Target, the spindle checkpoint protein BUB1: MFEAHMQSYKGDDPLGEWESYMRWVEENFPENKEYVTTLLEHLMKEFLDKKRYHNDPRFINYCLKFAECNSDLHQFFEFLYNHGIGTQAAPLYVAWAGHLEGQGERQHASAVFRRGIQNQAEPRELLQQQYRWFDSETPPSDAYLERQRFAL

Starting binder, an 80-residue miniprotein: NGLSPAELQAKRDRQIRFLYILFEAEVNWFKEEMREAGLAGSPATKRRLREMKDRFLAQARAADPNPSPAVPRAAEELIQ

The two are predicted to dock like this:
Amino acid sequence: MFEAHMQSYKGDDPLGEWESYMRWVEENFPENKEYVTTLLEHLMKEFLDKKRYHNDPRFINYCLKFAECNSDLHQFFEFLYNHGIGTQAAPLYVAWAGHLEGQGERQHASAVFRRGIQNQAEPRELLQQQYRWFDSETPPSDAYLERQRFAL
Amino acid sequence: NGLSPAELQAKRDRQIRFLYILFEAEVNWFKEEMREAGLAGSPATKRRLREMKDRFLAQARAADPNPSPAVPRAAEELIQ
């Protein structure tokens, strides 16, 4: 039904239609993670190759949700970064560094934080705060938990 | 580990779908770049597309030594 709607959709914001549907599914079927994963895969297939969405915060949010569904995150984060996707979004770097930290690659995680700061990724306060906590030997547990979402 | 054979196969299938999603985006970007440069269909463009397909298929075999025959078929169709 939704796929048929999108095939006939003629408006100028197809990602907005996807967002409305995804929110409706998450609200009404929160236990069906497999269906949400399938929808995220379809969303990625539809938009990942479309440069006009690469800096759209809505799309970056879905990229990060998709990353949570997968185990090969190193390749995915490098793919996003090398193609300029989400490079102005602090959440990309926080997620990427958290994954690297979970893999034991602390120096690489530090470099990812510094790259995001150098690129002036927004919100800047989020990135700087996460980096300060990362650099300390005893980070607050909620900063650790946020990065841990992507460590596995 | 603690996963059933069906659950293990579902994880392998998901990994291949993930790899294909990245492969497809790269192919589409490369084709558009070559089209804009007037090089669509050139021997060098075709060679690069085959290299990208071969790399994807190697990754798919690493994830699942016995992938569905639909996987190489889809990859070949994409680079045409």
């Amino acid at each position: 039904m939704f796929e048929a709607h999108m095939q006939s959709y003629k408006g100028d914001d197809p990602l907005g239609e996807w967002e409305s549907y995804m929110r409706w599914v998450e609200e009404n079927f929160p236990e069906n993670k497999e269906y949400v994963t399938t929808l995220l895969e379809h969303l990625m297939k539809e938009f990942l190759d479309k440069k006009r969405y690469h800096n759209d915060p809505r799309f970056i949010n879905y990229c990060l949700k998709f990353a949570e569904c997968n185990s090969d995150l190193h390749q995915f984060f490098e793919f996003l970064y090398n193609h300029g996707i989400g490079t102005q979004a602090a959440p990309l770097y926080v997620a990427w560094a958290g994954h690297l930290e979970g893999q034991g690659e602390r120096q690489h995680a530090s470099a990812v934080f510094r790259r995001g700061i150098q690129n002036q990724a927004e919100p800047r306060e989020l990135l700087q705060q996460q980096y300060r906590w990362f650099d300390s030997e005893t980070p607050p547990s909620d900063a650790y938990l946020e990065r841990q979402r992507f460590a596995l | 580990n603690g996963l059933s054979p069906a659950e293990l196969q579902a994880k392998r299938d998901r990994q291949i779908r993930f790899l294909y999603i990245l492969f497809e985006a790269e192919v589409n970007w490369f084709k558009e770049e070559m089209r804009e440069a007037g090089l669509a269909g050139s021997p060098a463009t075709k060679r690069r597309l085959r290299e990208m397909k071969d790399r994807f298929l190697a990754q798919a075999r690493a994830a699942d030594p016995n992938p569905s025959p639909a996987v190489p078929r889809a990859a070949e169709e994409l680079i045409q």

The site on BUB1 is built from helices and loops. It has a hydrophobic patch of M44, L48, F66, F76 and F79, bordered by E41, K45, D49, K51, H54, N70, D72, Q75 and H83. The binder lays its first helix across it, presenting F18, I21, L22 and A25 in the middle, R14 and R17 at one end, and E24, E26, N28 and W29 toward the other. Structures and binding changes alike are computed rather than measured, and reflect how favorable each mutant's modelled interface looks. Each mutant is built on, and compared with, the best binder so far, which I call the working design.

R14Q renders the binder neither more nor less potent in the prediction. The arginine's salt bridge to target E34 gives way to a hydrogen bond with the backbone of target C69, and binder E33 picks up a salt bridge to target K51. Either the original pairing matters little or the new bonds make up for it. We keep R14.

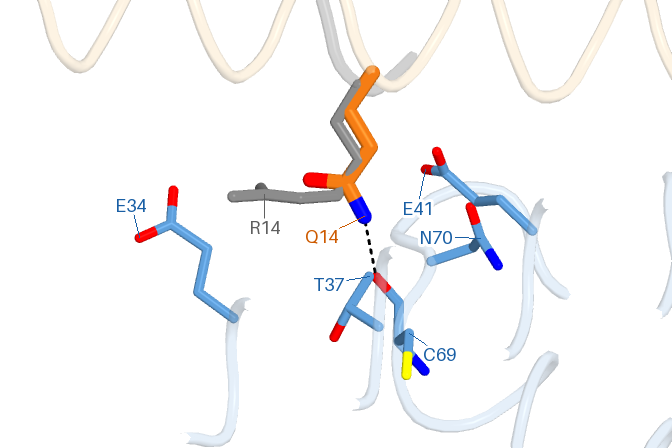
R14Q, with the old side chain in gray, the new one in orange and target residues, including E34 and C69, in blue. Throughout, dashed lines are the polar contacts of just the one model drawn; the text counts only contacts that most of the models share.

After I21Q, the binder is predicted to bind far more loosely. The isoleucine rests against the target's E41, M44, K45 and F66, whereas the mutant has no dependable placement to inspect. Presumably an amide sheds water on entering this largely greasy spot and gets little in return.

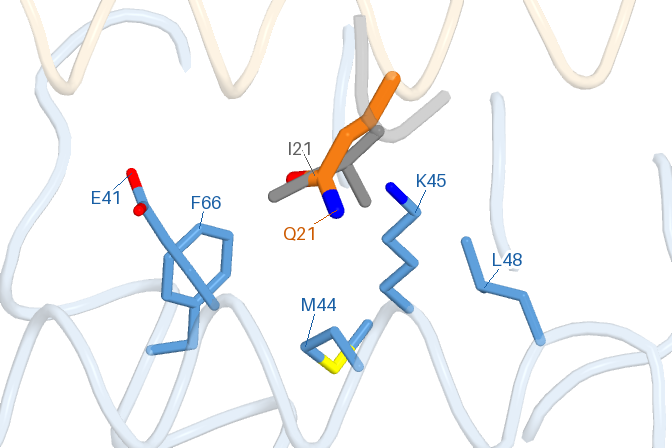
I21Q beside target E41, M44, K45, L48 and F66.

Introduced into the binder, L22F gives a predicted affinity that is badly compromised. Leucine sits against target Q75, F76 and F79; phenylalanine keeps the two rings but trades Q75 for L48. Meanwhile binder I21, E24 and A25 lose touch with target M44, K45 and D49, respectively. I suspect the larger side chain unseats the helix.

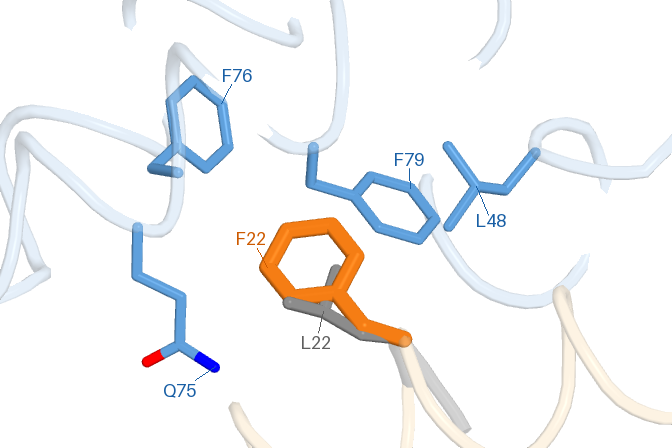
L22F with target L48, Q75, F76 and F79.

R17V leaves the binder's computed potency about where it was. Valine still leans on target E41, though it cannot form the arginine's salt bridge, and binder R14 gains a contact with target T37. The charge pair seems dispensable, but with nothing gained, R17 stays.

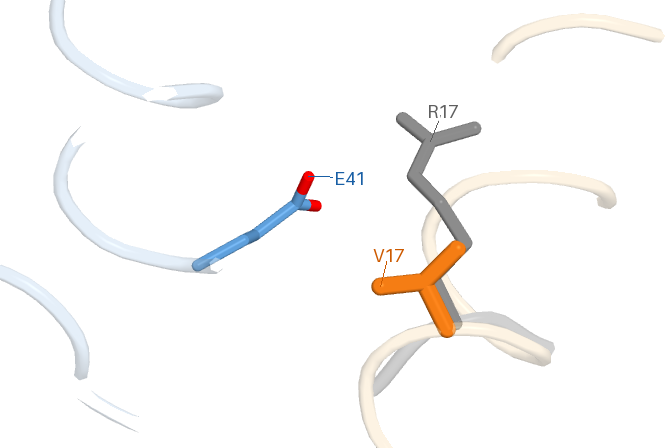
R17V next to target E41.

With E24L/N28R, the model expects tighter binding. Position 24 exchanges a salt bridge to target K45 for nonpolar contact with the same lysine, whose long hydrocarbon stem can suit a leucine. At 28, a hydrogen bond to target D49 becomes a salt bridge, and the arginine also hydrogen-bonds to the K45 backbone. This mutant alone cannot tell us which swap is responsible. Both enter the working design.

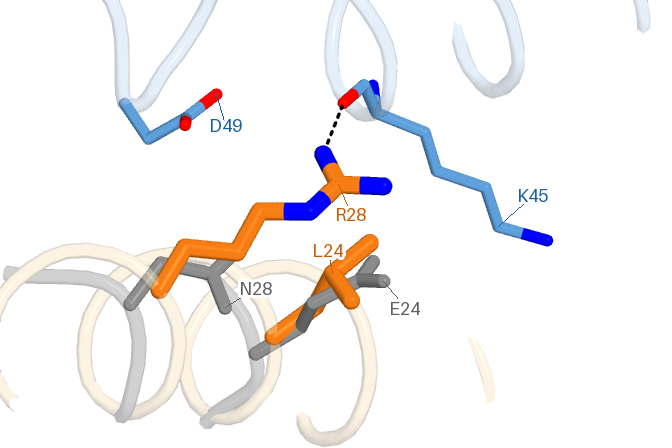
E24L/N28R with target K45 and D49.

A25E gives a modelled affinity that is severely reduced. The alanine's methyl nestles against target L48 and D49, and with glutamate there the binder finds no convincing position. A longer, acidic side chain would probably be both crowded and repelled by D49.

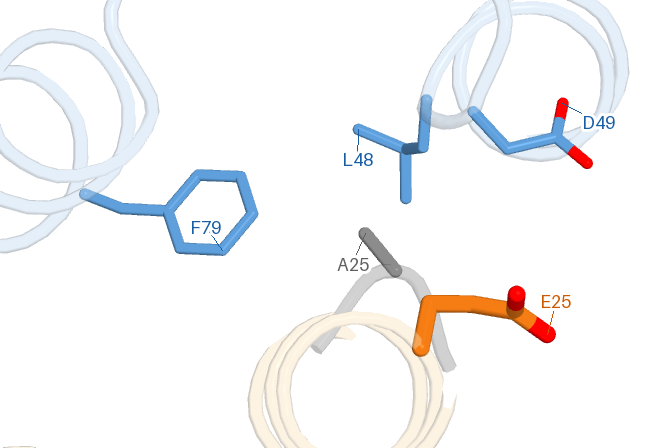
A25E near target L48, D49 and F79.

L19F/A25G renders the binder less potent, as predicted. Where L19 only brushed target Q75, phenylalanine lies against both D72 and Q75, but glycine at 25 retains just a glancing contact with target L48. Binder I21 also loses target M44, and binder W29 its hydrogen bond to the target's D49 backbone. Glycine removes a methyl and tends to destabilize helices, so it is my suspect, although the swaps are not separated.

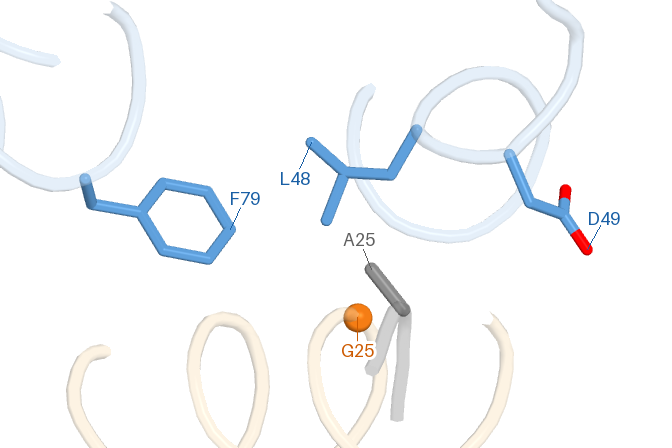
The A25G swap with target L48, D49 and F79.

After R17W, predicted binding is much looser. Tryptophan replaces the salt bridge to target E41 with a hydrogen bond and lies against both E41 and K45, while binder R14 contacts target T37 and forms its own bridge to E41. These contacts do not explain the drop. Since valine is tolerated, bulk is a likelier cause than lost charge.

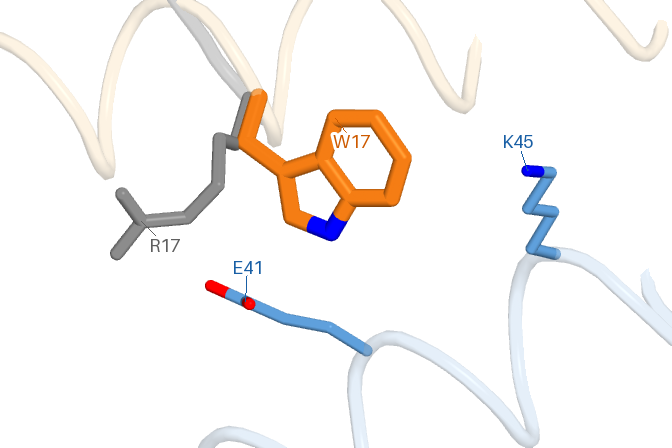
R17W beside target E41 and K45.

Introducing A25Y sharply compromises the computed affinity. In place of the alanine's close approach to target L48 and D49, we get a complex too uncertain to interpret. Tyrosine and glutamate differ in chemistry but both far outsize alanine, which suggests there is very little room here.

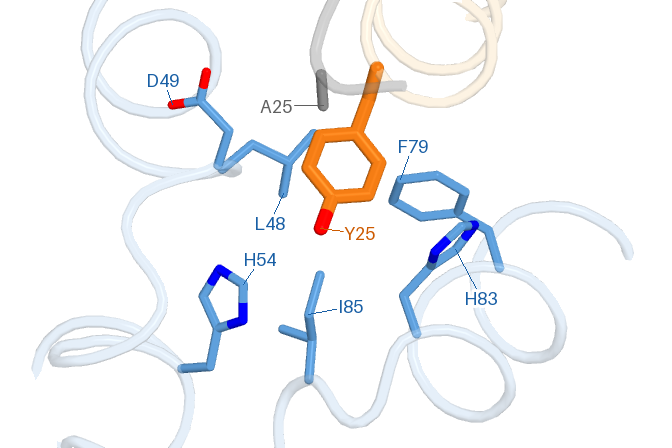
A25Y among target L48, D49, H54, F79, H83 and I85.

F18W/W29F makes for a less potent binder in the model. At 18, tryptophan keeps target F66, N70 and F76 but exchanges D72 for A67. At 29, phenylalanine keeps target D49, H54 and H83, giving up F79, I85 and the hydrogen bond to the D49 backbone. Binder A25 shifts from target D49 to F79. Either ring might fit less well, and I cannot divide the blame.

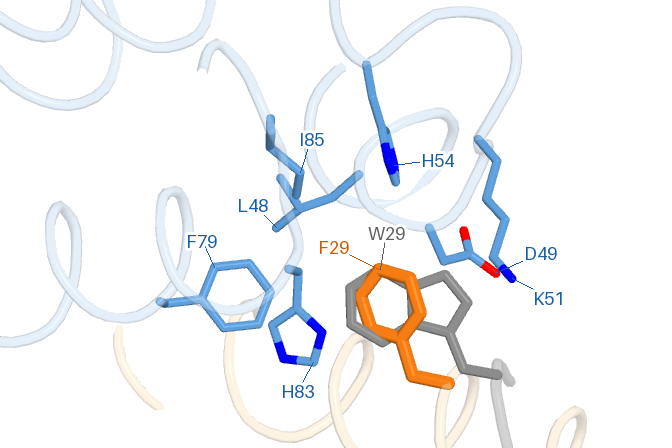
The W29F swap with target D49, H54, F79, H83 and I85.

Following R14H/R28E, the binder is expected to hold far more loosely. R14 only skims the target in the working design, whereas histidine hydrogen-bonds to target E41, N70 and the C69 backbone. Glutamate at 28, however, loses the bond to the target's K45 backbone and puts a negative charge beside D49 where there had been a salt bridge. That repulsion is the plausible culprit, though neither swap is tried alone.

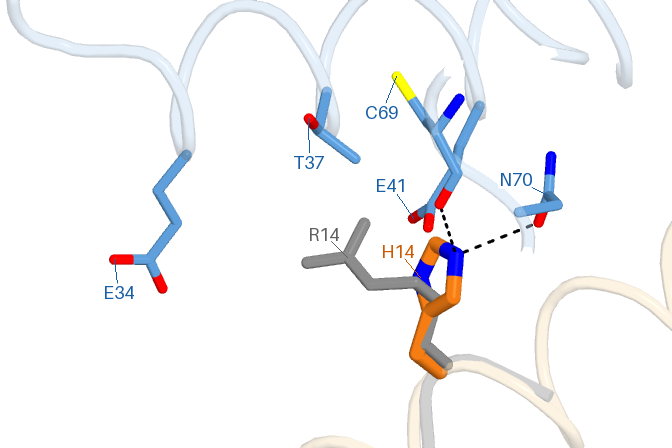
The R14H swap with target E34, T37, E41, C69 and N70.

Introduced into the binder, W29L gives an improved predicted affinity. Leucine keeps target D49 and H83 and adds K51, while the tryptophan's contacts with H54, F79 and I85 and its backbone hydrogen bond all go. Binder A25 loses target D49 and binder E26 loses target F79, but Q59, on the binder's second helix, now hydrogen-bonds to target Q75. The contacts give no clear reason for the gain; perhaps a compact side chain lets the binder settle more comfortably. L29 joins the working design.

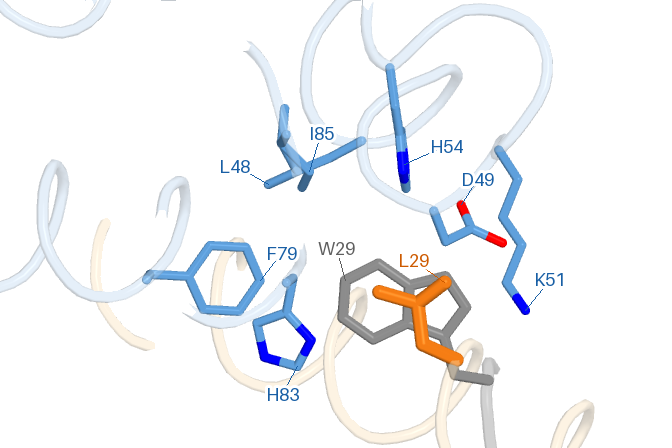
W29L with target D49, K51, H54, F79, H83 and I85.

L22N renders the binder far less potent by prediction. The leucine's seat against target Q75, F76 and F79 gives way to an unreliable placement of the binder. Asparagine is close to leucine in size, so its polarity is probably what sits badly against the aromatic rings.

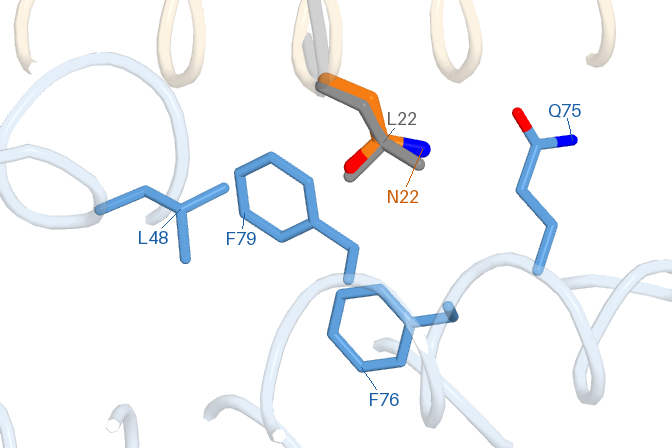
L22N, overlaid on the working design's pose, with target L48, Q75, F76 and F79.

After E26D, the binder is predicted to bind much as before. Glutamate rests against target H83; the shorter aspartate hydrogen-bonds to it and touches target F79. Either acid appears to serve at this edge, and E26 is retained.

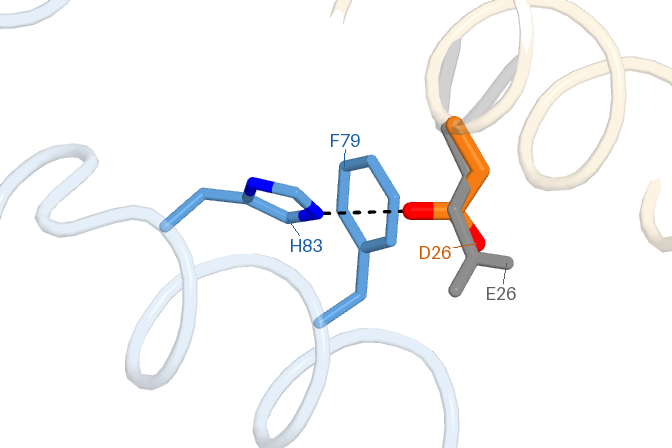
E26D beside target F79 and H83.

With Y20F, the modelled affinity is conserved. The tyrosine only grazes target K45 and the phenylalanine makes no consistent contact, so the hydroxyl seems to contribute little. Y20 stays.

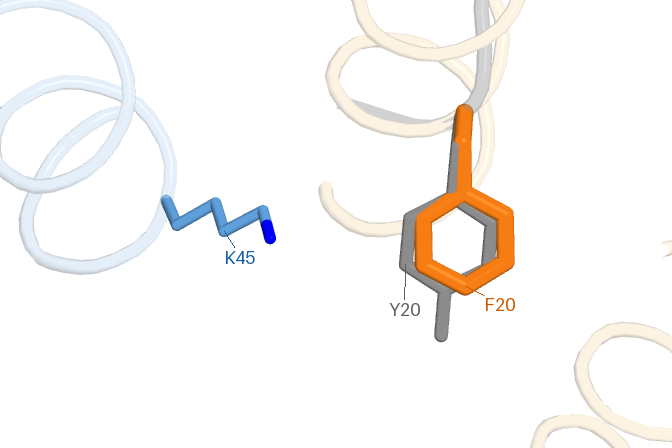
Y20F near target K45.

R28N, restoring the starting residue, leaves predicted potency essentially unchanged. The salt bridge to target D49 reverts to a hydrogen bond and the bond to the K45 backbone goes, but so does an unfavorable approach to the positive charge of target K50. These may roughly cancel. It also hints that E24L supplied the earlier joint gain, though position 29 has changed since. The working design keeps R28.

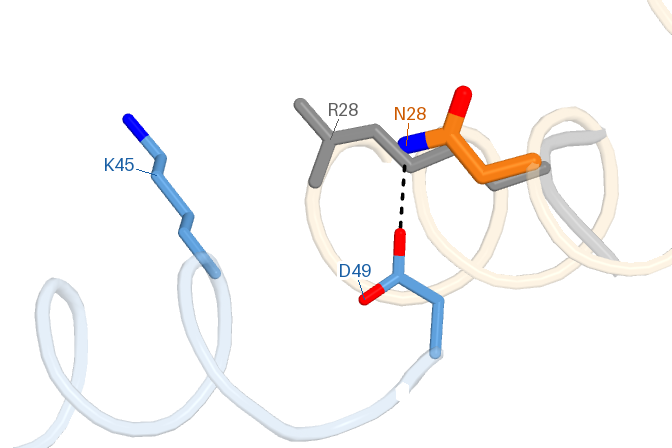
R28N with target K45 and D49.

After L22D, the computed binding is far looser. The leucine's contacts with target Q75, F76 and F79 again give way to a complex the model cannot settle. Burying a carboxylate against phenylalanines should be costly. Together with the phenylalanine and asparagine mutants, this suggests that position 22 needs both the right shape and a nonpolar surface.

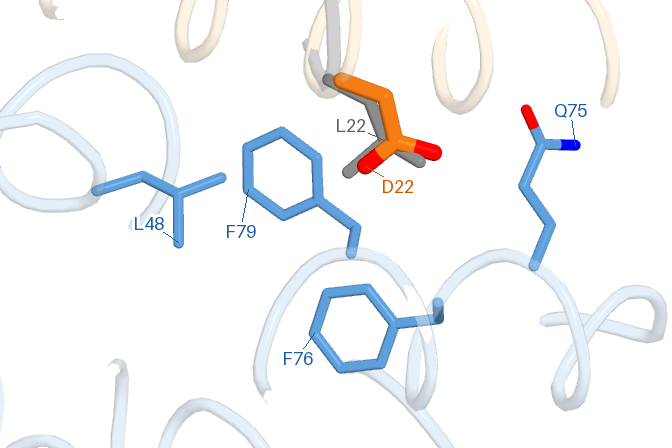
L22D, overlaid on the working design's pose, with target L48, Q75, F76 and F79.

Introduced together, L19Y/I21Y give a predicted affinity that is heavily compromised. Y19 goes beyond the leucine's light touch on target Q75 to hydrogen-bond with target D72. Y21 keeps target E41 and K45 but loses M44 and F66. Binder R17 and L24 lose their packing against target E41 and K45, respectively, although binder E26 gains target F79 and a hydrogen bond to H83. I would guess the tyrosine cannot fit where I21 sits, but the swap at 19 may contribute.

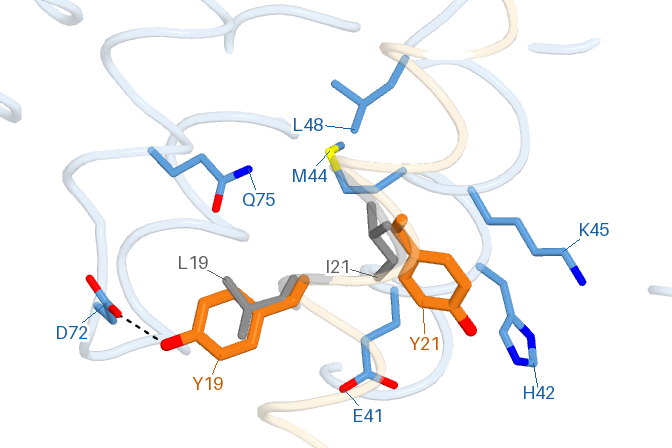
L19Y/I21Y with target E41, M44, K45, D72 and Q75.

The best design overall is E24L/N28R/W29L, which has a confidently modelled interface and is predicted to bind far better than the starting binder.

Its sequence: NGLSPAELQAKRDRQIRFLYILFLAEVRLFKEEMREAGLAGSPATKRRLREMKDRFLAQARAADPNPSPAVPRAAEELIQ

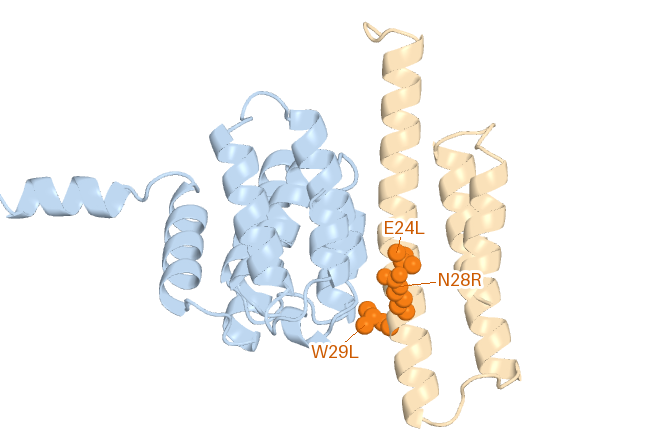
The whole final complex, with the target in pale blue, the binder in pale orange and the side chains that differ from the start as orange spheres.

What the predictions favor on BUB1 is a helix with a closely fitted nonpolar face. Binder I21 against target M44 and F66, and binder L22 against target F76 and F79, appear to need medium-sized aliphatic side chains. Binder position 25, against target L48 and F79, does best as alanine. Binder F18 completes that face against target F66 and F76, though it is never varied alone. Toward the rim, the predictions favor leucine over tryptophan at binder position 29 and probably leucine at 24, alongside target K45. Binder position 28 takes arginine or asparagine opposite target D49, and positions 14, 17, 20 and 26 each tolerate at least one alternative.

The things to avoid are polar side chains at binder positions 21 and 22, large ones at 25, added aromatic bulk at 17 and 22, and probably tyrosine at 21, glycine at 25 and an acid at 28. In these models, the fit of the central side chains seems to matter more than any single salt bridge or hydrogen bond around the edge.